# Shaping an Antibody Fv Around an Arginine in an Acinetobacter Toxin Domain

An arginine projects from a loop of the target, and the starting antibody surrounds it with aspartates, a tyrosine and a tryptophan. The target is a polymorphic toxin type 46 domain-containing protein from an unclassified Acinetobacter, and the sequence may cover just one domain.

Target sequence: MIIVPTEIYELIPVGKGAGIVSKATGKVIAKFDDTKQAKKVLENIKVSQEARNASNFDHHKAMDFYIGKVGYSTERARSHVDGIDFNFPVNRTTLKIDEKYVQHIKDGRIGNYFAPVGTPANHLGINPAGRVPITFAPVKETEALKSKAREIVDTWTDPNKPYPAKGDGTQYFVPNKENLKQVK

Starting Fv: VH: QVQLVQSGAEVKKPGSSVKVSCKASGGSISKHSTGWVRQAPGQGLEWVGSVYPLYGLTNYARKFQGRVTITADKSSNIAYMELTSLRFEDTAVYYCARDHGDDDGGGPYPDYSEMDVWGQGTTVTVSS VL: QSALTQPPSASGSPGQSVTISCTGTYNDVGRYQFYSWYQQHAGKVPKLMIFETSKRASGVPDRFSGSKSGNTASLTVSGLQAEDEADYYCSSWNRRLSSLVFGGGTKLTVL

Structure prediction before any mutation:
């Protein structure tokens, strides 16, 4: 793992106002006539850096789950991680018996991804064409990875009619999917 | 471990039907998909379809849609493939196989197939 | 319509390496399409050799390896032995066809 240091910025006086300078290079990257405006911009830069660092941490957490917990190869783990929207946190969690989930089923095949009941397919990055929503409940507590689905454009179901699936719905990857039973 | 044992060879007339069985031992068929693959003499492998017995879900290759029915009896641990309106070109060895593959619900996630245990094959000969 | 294209035959002498290609004509899963490889000796049932494009099935010797570049999967048999003489099939799920696809097969001859 390679850790890239966060660029540090600070305020300096510039005339009546202030500038924002890179601590590493000494380069002034912005100037403001109003010191209060300069402080607000610097705070926004710091918030953006913190958000990027949190996204990188969630990416590593997801990779560790698919490789370490599920036992996937690096390439297979990456294929799952590339389906996650990292503007949102990723967490290990446990699904409870009293909760219901949905999967949008096509081709007689069951996957490991489940969503809260009522979640539309397109919020999961999925084209609903040819899919039937089926409801499931855990028969016992079962581990899952909670994430938000990434936006996807489905170009394979009908190449002449690409389907933009919105994403950003909550999804749960359940390694032991047999712990979920179909319910009404 | 898991073994798949298929029913014996069949000789059939054109227009008739055949039903091949695939009995699993050492594991439950309800925990995985069971796929059916055929091989005509001197030819390659061709997927016919599958069943996921836990949920009663089936999928048939387009070529066989309307002529094939794949079922499973969870209590006896047997999967079945029935092919109707038999033609000369249906002459083949028919295999069942356990498939560990996933369908992760479409979207960005790849579909996957891994047929790790195969039955011994059932020869079906269609002749007049 | 994608199909998986394999050369109809391949050959090598004992101890050499042989690579069998498997090329899709339609890339419906993007860069993460996964492939399996099956070995079939004459008169025998198919045997899973490689899954997840590059992982060896249990009991498969290290001289069998799988890889992928673009929409072409490759099976490499190094240190070729007489018992490697068989037909080899690649396979992948085709999302557009909603079906499992097998390549046409490659007859590997050990000279």
């Amino acid at each position: 793992m390679i850790i890239v240091p966060t660029e540090i910025y600070e305020l300096i006086p510039v005339g009546k106002g202030a500038g924002i300078v890179s601590k590493a290079t000494g380069k002034v990257i912005a100037k403001f006539d109003d010191t209060k405006q300069a402080k607000k911009v610097l705070e926004n830069i710091k918030v953006s850096q913190e958000a990027r660092n949190a996204s990188n941490f969630d990416h590593h957490k997801a990779m560790d789950f698919y490789i370490g917990k599920v036992g996937y190869s690096t390439e297979r783990a990456r294929s799952h991680v590339d389906g996650i929207d990292f503007n949102f946190p990723v967490n290990r969690t446990t699904l409870k018996i009293d909760e219901k989930y949905v999967q949008h089923i096509k081709d007689g095949r069951i996957g490991n991804y489940f969503a809260p009941v009522g979640t539309p397919a397109n919020h999961l990055g999925i084209n609903p064409a040819g899919r039937v929503p089926i409801t499931f409940a855990p028969v016992k507590e079962t581990e899952a990875l909670k994430s938000k689905a990434r936006e996807i454009v489905d170009t394979w179901t009908d190449p002449n009619k690409p389907y933009p699936a919105k994403g950003d719905g909550t999804q749960y990857f359940v390694p032991n999917k047999e712990n979920l039973k179909q319910v009404k | 471990q898991v073994q798949l044992v298929q029913s014996g060879a069949e000789v059939k007339k054109p227009g008739s039907s055949v039903k091949v069985s695939c009995k699993a031992s050492g594991g439950s068929i309800s925990k995985h998909s069971t796929g059916w693959v055929r091989q005509a003499p001197g030819q390659g492998l061709e997927w016919v379809g599958s069943v996921y017995p836990l949920y009663g879900l089936t999928n048939y290759a387009r070529k066989f849609q309307g002529r094939v029915t794949i079922t499973a009896d969870k209590s006896s641990n047997i999967a079945y493939m029935e092919l109707t309106s038999l033609r000369f070109e249906d002459t083949a060895v028919y295999y069942c196989a356990r498939d560990h593959g996933d369908d992760d619900g479409g979207g960005p996630y790849p579909d996957y197939s891994e047929m790790d245990v195969w039955g011994q094959g059932t020869t079906v000969t269609v002749s007049s | 319509q994608s199909a998986l294209t394999q050369p109809p035959s391949a050959s090598g002498s004992p101890g050499q390496s042989v690579t069998i290609s498997c090329t899709g004509t339609y890339n419906d899963v993007g860069r993460y399409q996964f492939y399996s490889w099956y070995q079939q000796h004459a008169g025998k049932v198919p045997k899973l050799m490689i899954f997840e494009t590059s992982k060896r099935a249990s009991g498969v010797p290290d001289r069998f390896s799988g890889s992928k570049s673009g929409n072409t999967a490759s099976l490499t048999v190094s240190g070729l032995q007489a018992e490697d003489e068989a037909d080899y099939y690649c396979s992948s799920w085709n999302r557009r066809l909603s079906s499992l696809v097998f390549g046409g097969g490659t007859k590997l001859t050990v000279l």

All structures and outcomes here come from computational prediction, and none has been checked by experiment. HC and LC mark the antibody's heavy and light chains, each numbered sequentially rather than by an antibody scheme.

The arginine is target Arg109. CDR-H3 runs past it toward the helix bearing target Arg76 and His80, a helix the LC also contacts, while CDR-H2 lies against target Ile110 and Phe136. Each step is compared with the parent sequence, the best design up to that point.

## 1. HC Tyr55 to Leu

Mutating HC Tyr55 to Leu in CDR-H2 leaves predicted affinity about level. The tyrosine rests against target Ile110, Phe136 and Gln182 and hydrogen-bonds to the Leu180 backbone. Leucine, shorter and without a hydroxyl, keeps only Phe136. The contacts do not explain why this costs so little. The parent sequence stays.

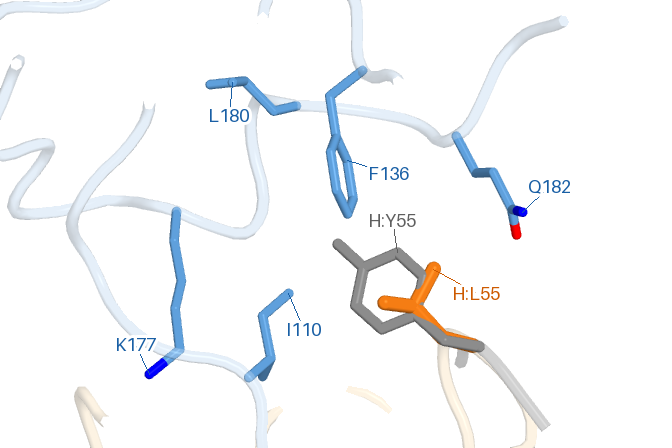
HC Tyr55 to Leu near target Ile110, Phe136 and Leu180, with the old side chain gray, the new one orange and target residues blue. The close-ups each come from a single predicted structure, whose polar contacts are dashed; the text counts only contacts that most of the models share.

## 2. HC Pro108 to Gly

With HC Pro108 changed to Gly in CDR-H3, the design ranks better. Proline presses against target Gly83 and Ile152, whereas glycine only grazes that area. Elsewhere, HC Tyr52 and Tyr55 gain contact with target Lys177, and HC Leu54 reaches Glu178, although HC Asp102 loses its salt bridge to Lys177. Proline restricts the backbone, so a freer loop may let the antibody settle more favorably. This becomes the parent sequence.

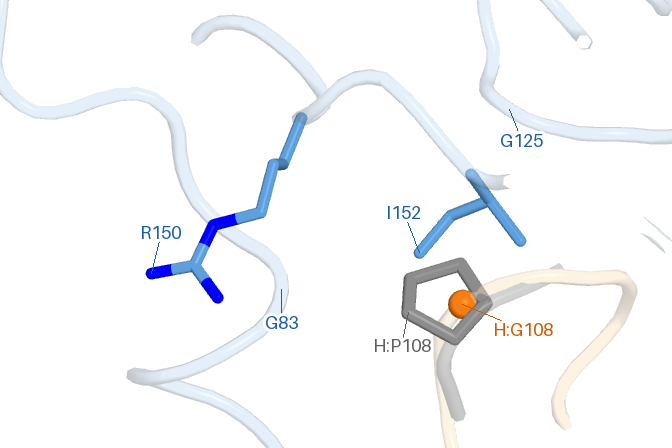
HC Pro108 to Gly beside target Gly83, Gly125, Arg150 and Ile152.

## 3. HC Leu57 to Met and HC Tyr109 to Gly

HC Leu57 to Met in CDR-H2, together with HC Tyr109 to Gly in CDR-H3, is predicted to impair binding. Methionine extends leucine's contact with target Gly108 to Ile105 and Ile110. The tyrosine, however, lies among target His80, Gly83, Tyr113 and Gln171, hydrogen-bonding to Gln171 and the Gly83 backbone, and glycine keeps none of this. That loss is the likelier cause, though the pair cannot be separated. Neither mutation is kept.

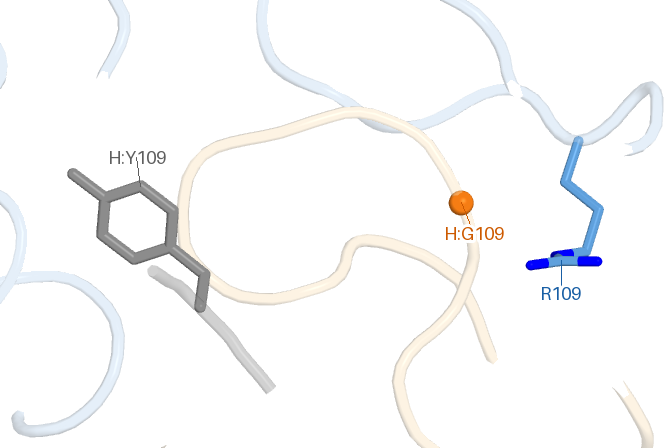
HC Tyr109 to Gly with target Arg109, the old binder overlaid on the new pose.

## 4. HC Leu54 to Asn and HC Tyr109 to Gly

Predicted affinity falls when HC Leu54 to Asn accompanies HC Tyr109 to Gly. In CDR-H2, leucine leans on target Glu178, which the polar asparagine hardly reaches. Glycine again gives up the ring contacts and hydrogen bonds, merely brushing target Ser79. Both mutations remove contact, so either may contribute, and both are dropped.

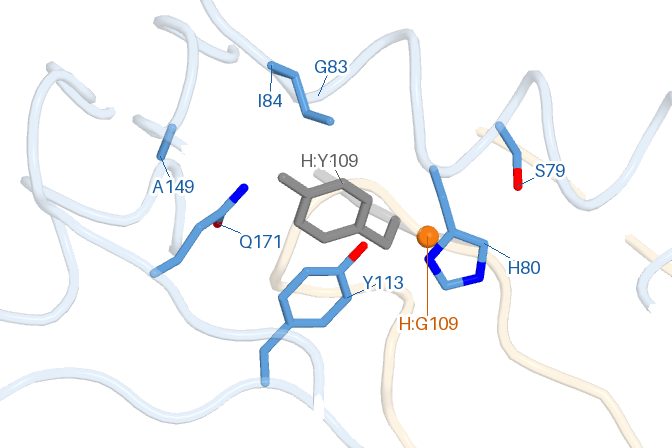
HC Tyr109 to Gly among target Ser79, His80, Gly83, Tyr113 and Gln171.

## 5. HC Asp103 to Glu

HC Asp103 to Glu, in CDR-H3, ranks about even with the parent sequence. Aspartate forms salt bridges with target Arg76 and Lys177. The longer glutamate keeps the Arg76 bridge and a backbone hydrogen bond to Arg109, but loses Lys177 and a bond to the Asn112 backbone. Retaining the charge beside Arg76 may be enough. Aspartate stays.

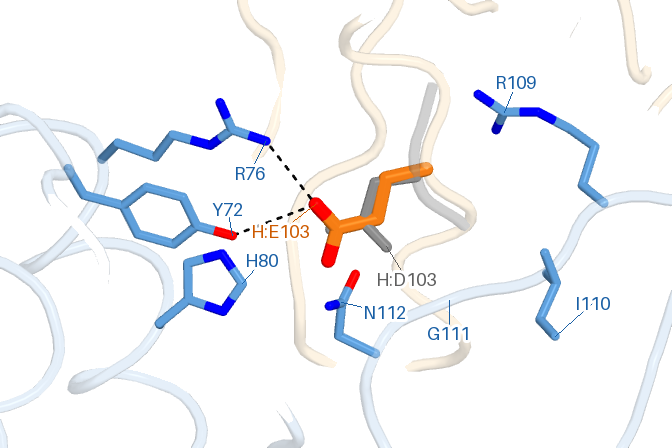
HC Asp103 to Glu near target Arg76, Arg109 and Asn112.

## 6. HC Tyr112 to Phe and LC Phe34 to Pro

The combination of HC Tyr112 to Phe and LC Phe34 to Pro comes out behind in the prediction. In CDR-H3, phenylalanine preserves tyrosine's contact with target Arg76 and its backbone bond to Arg109. In CDR-L1, the original ring covers target Glu75, Arg76 and Ser79, and proline makes no lasting contact. Uncovering this helix face is the more plausible cause. The pair is discarded.

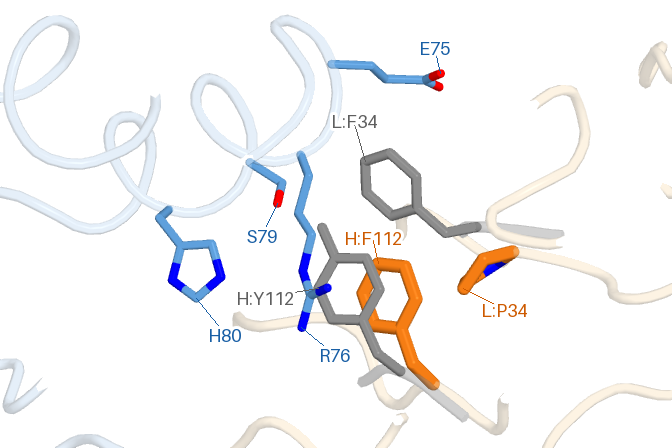
HC Tyr112 to Phe and LC Phe34 to Pro beside target Glu75, Arg76, Ser79 and His80.

## 7. HC Asp104 to Glu and LC Ser54 to Gly

Pairing HC Asp104 to Glu with LC Ser54 to Gly lowers predicted affinity. Both CDR-H3 acids form a salt bridge with target Arg131, but glutamate loses contact with Arg109 and Ile110, and its backbone bond moves from Ile110 to Gly111. The extra length may disturb the fit between the loops. LC position 54, in CDR-L2, has no regular target contact either way, though glycine could act indirectly. Neither is retained.

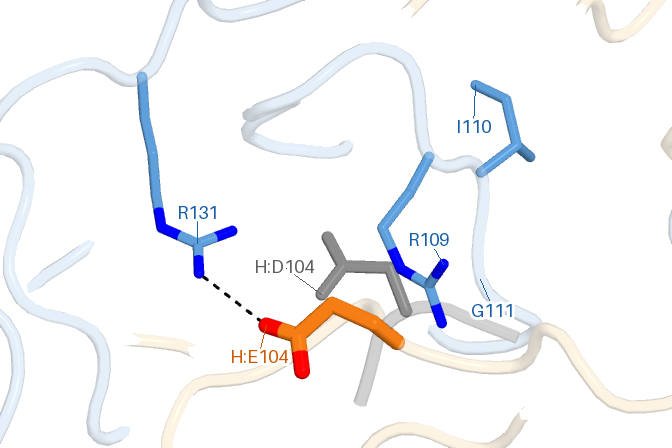
HC Asp104 to Glu with target Arg109, Ile110, Gly111 and Arg131.

## 8. LC Val29 to Tyr

LC Val29 to Tyr in CDR-L1 makes no appreciable difference to predicted binding. Valine has no consistent target contact, and the larger ring only skims target Trp156, probably too lightly to matter. Some CDR-H3 hydrogen bonds also disappear. The parent sequence keeps valine.

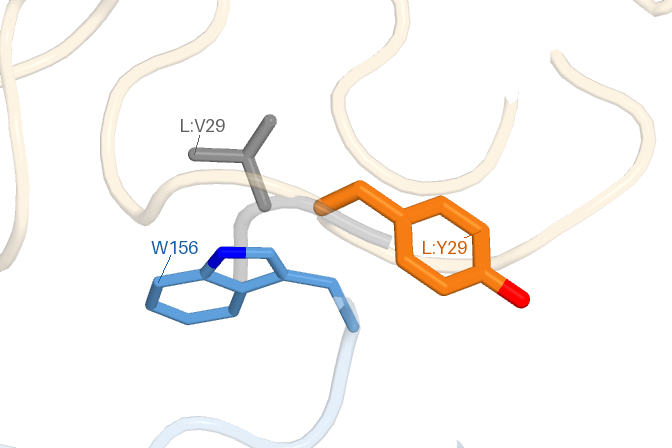
LC Val29 to Tyr near target Trp156.

## 9. HC Thr58 to Asp and HC Asp111 to Gly

A design carrying HC Thr58 to Asp and HC Asp111 to Gly ranks worse. In CDR-H2, threonine grazes target Asp107 and Gly108, while aspartate grazes only Gly108. In CDR-H3, glycine removes a salt bridge to target Arg109, and HC Asp102 loses its bridge to that arginine too. Poorer charge pairing is a reasonable explanation, but position 58 may share responsibility. Both mutations are dropped.

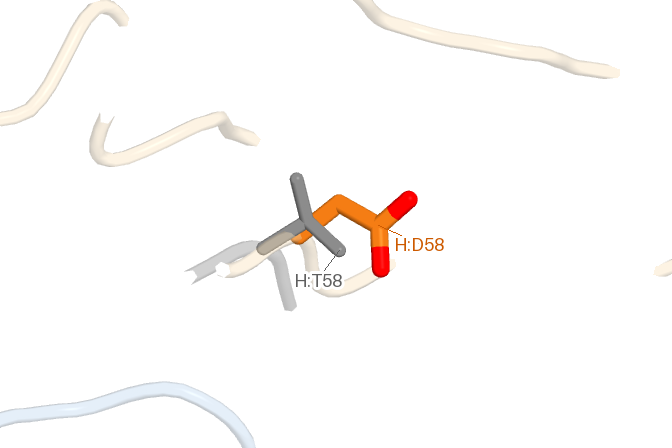
HC Thr58 to Asp, with no target residue near enough to draw.

## 10. HC Thr34 to Ile and HC Leu57 to Met

HC Thr34 to Ile, combined with HC Leu57 to Met, is predicted to improve binding. Leucine contacts target Gly108, and the longer, flexible methionine adds the hydrophobic Ile110 and Ile134. Position 34, in CDR-H1, stays away from the target, but nearby HC Lys31 now reaches target Glu178. Better hydrophobic contact and a subtly reshaped CDR-H1 could each help, and neither mutation is tested alone. Both enter the parent sequence.

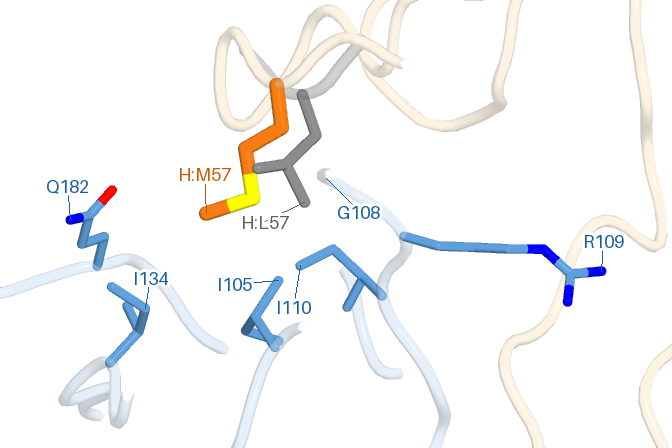
HC Leu57 to Met among target Ile105, Gly108, Ile110 and Ile134.

## 11. HC Thr58 to Ala and LC Val29 to Arg

Predicted affinity drops with HC Thr58 to Ala and LC Val29 to Arg. Alanine keeps threonine's faint contact with target Asp107 and Gly108. Arginine puts a positive charge near target Arg150, where valine makes no contact, and CDR-H3 loses bonds to target Arg109 and Asn112. Repulsion may contribute, as may losing threonine's support for its own loop. The parent sequence is unchanged.

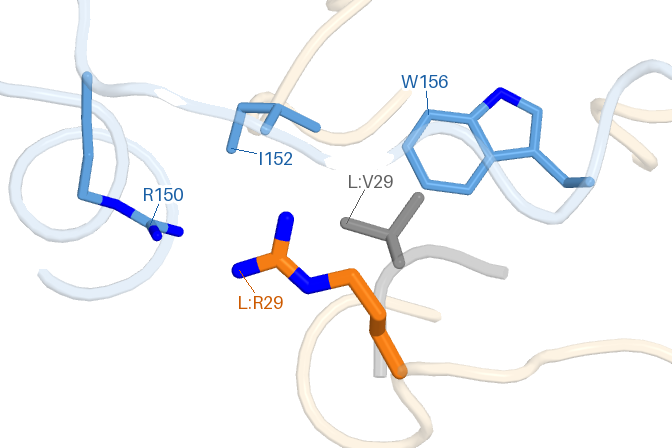
LC Val29 to Arg near target Arg150, Ile152 and Trp156, the old binder overlaid on the new pose.

## 12. HC Tyr112 to Lys

Replacing HC Tyr112 with Lys neither raises nor lowers the ranking noticeably. Lysine still lies against target Arg76, despite their like charges, and keeps the backbone bond to Arg109. That bond needs no particular side chain, which may explain the tolerance and points further toward LC Pro34 as the problem in step 6. Tyrosine remains.

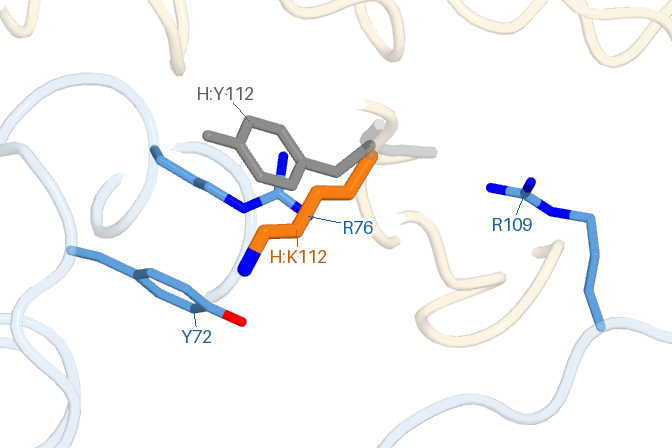
HC Tyr112 to Lys beside target Tyr72, Arg76 and Arg109.

## 13. HC His100 to Glu and HC Tyr109 to Gly

With HC His100 to Glu and HC Tyr109 to Gly, predicted affinity falls sharply. Glycine trades tyrosine's contacts and hydrogen bonds for a light touch on target Ser79 and His80. Neither residue at position 100 engages the target, so the contacts do not explain the size of the fall. Another acid in the already acidic CDR-H3 might alter its shape. Neither mutation is carried forward.

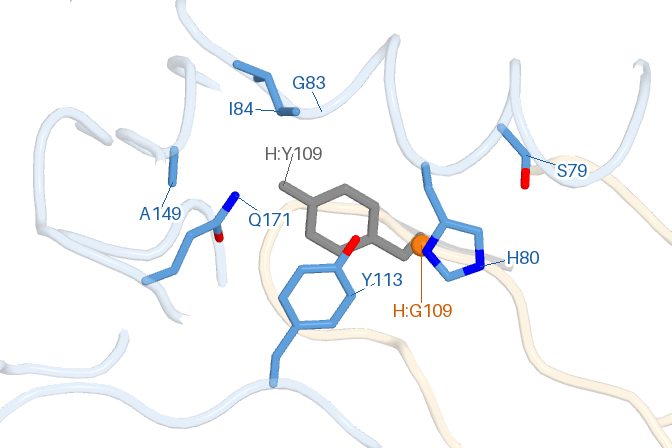
HC Tyr109 to Gly near target Ser79, His80, Tyr113 and Gln171.

## 14. HC Thr58 to Ala and HC His100 to Glu

HC Thr58 to Ala plus HC His100 to Glu ranks worse. Position 58 still just brushes target Asp107 and Gly108, and position 100 remains out of contact. LC Glu52 loses a hydrogen bond to the target Ser73 backbone, but little else changes, suggesting an effect within the antibody. The parent sequence stands.

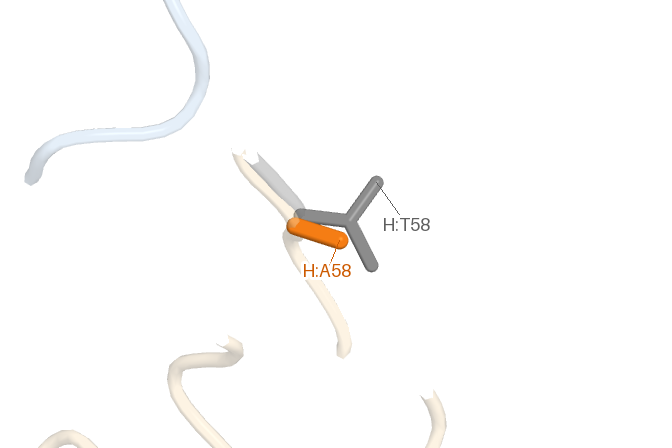
HC Thr58 to Ala, with no target residue within drawing range.

## 15. HC Tyr109 to Gly and LC Val29 to Arg

Together, HC Tyr109 to Gly and LC Val29 to Arg come out behind in the prediction. Here arginine gains a contact that valine lacks, lying against target Trp156, while glycine retains only a trace of contact with target His80. Losing the tyrosine probably outweighs the gain, though arginine may carry its own cost. Both are set aside.

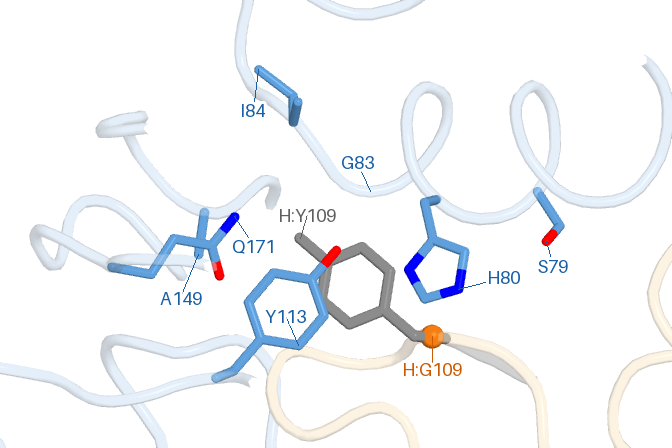
HC Tyr109 to Gly facing target His80, Gly83, Tyr113 and Gln171.

## What this target wants from a binder

The best design comes from step 10 and carries HC Thr34 to Ile, Leu57 to Met and Pro108 to Gly. It ranks far better than the start, and its interface is predicted with confidence.

Final Fv: VH: QVQLVQSGAEVKKPGSSVKVSCKASGGSISKHSIGWVRQAPGQGLEWVGSVYPLYGMTNYARKFQGRVTITADKSSNIAYMELTSLRFEDTAVYYCARDHGDDDGGGGYPDYSEMDVWGQGTTVTVSS VL: QSALTQPPSASGSPGQSVTISCTGTYNDVGRYQFYSWYQQHAGKVPKLMIFETSKRASGVPDRFSGSKSGNTASLTVSGLQAEDEADYYCSSWNRRLSSLVFGGGTKLTVL

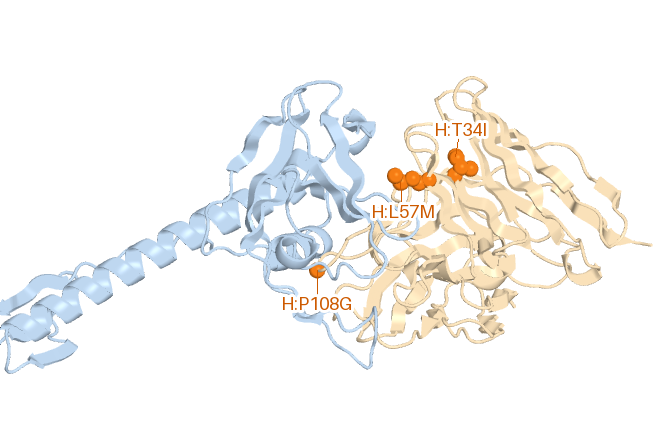
The final complex, with the target pale blue, the binder pale orange and side chains that differ from the start as orange spheres.

The predictions favor an acidic CDR-H3. HC Asp102 and Asp111 pair with target Arg109, HC Asp103 with Arg76 and Lys177, and HC Asp104 with Arg131. They also favor tyrosine at HC 109, whose ring and hydroxyl suit the site around target His80, Tyr113 and Gln171. Every design replacing it with glycine ranks worse, though always alongside another mutation.

Flexibility appears useful at HC 108, where glycine is the only gain traced to a single mutation. Methionine at HC 57 suits the hydrophobic patch at target Ile110 and Ile134, sharing credit with HC Ile34. On the target helix, LC Tyr32 and Phe34 supply aromatic cover, while LC Arg31 and Glu52 pair with target Asp82 and Arg76.

Leucine at HC 55, glutamate at HC 103, lysine at HC 112 and tyrosine at LC 29 are each tolerated without predicted gain. On the evidence of paired mutations, the predictions discourage removing the rings at HC 109 or LC 34, removing the acid at HC 111, or lengthening the one at HC 104. They also counsel caution with glutamate at HC 100, arginine at LC 29 and replacements for HC Thr58, even though the original residues there make little or no contact with the target.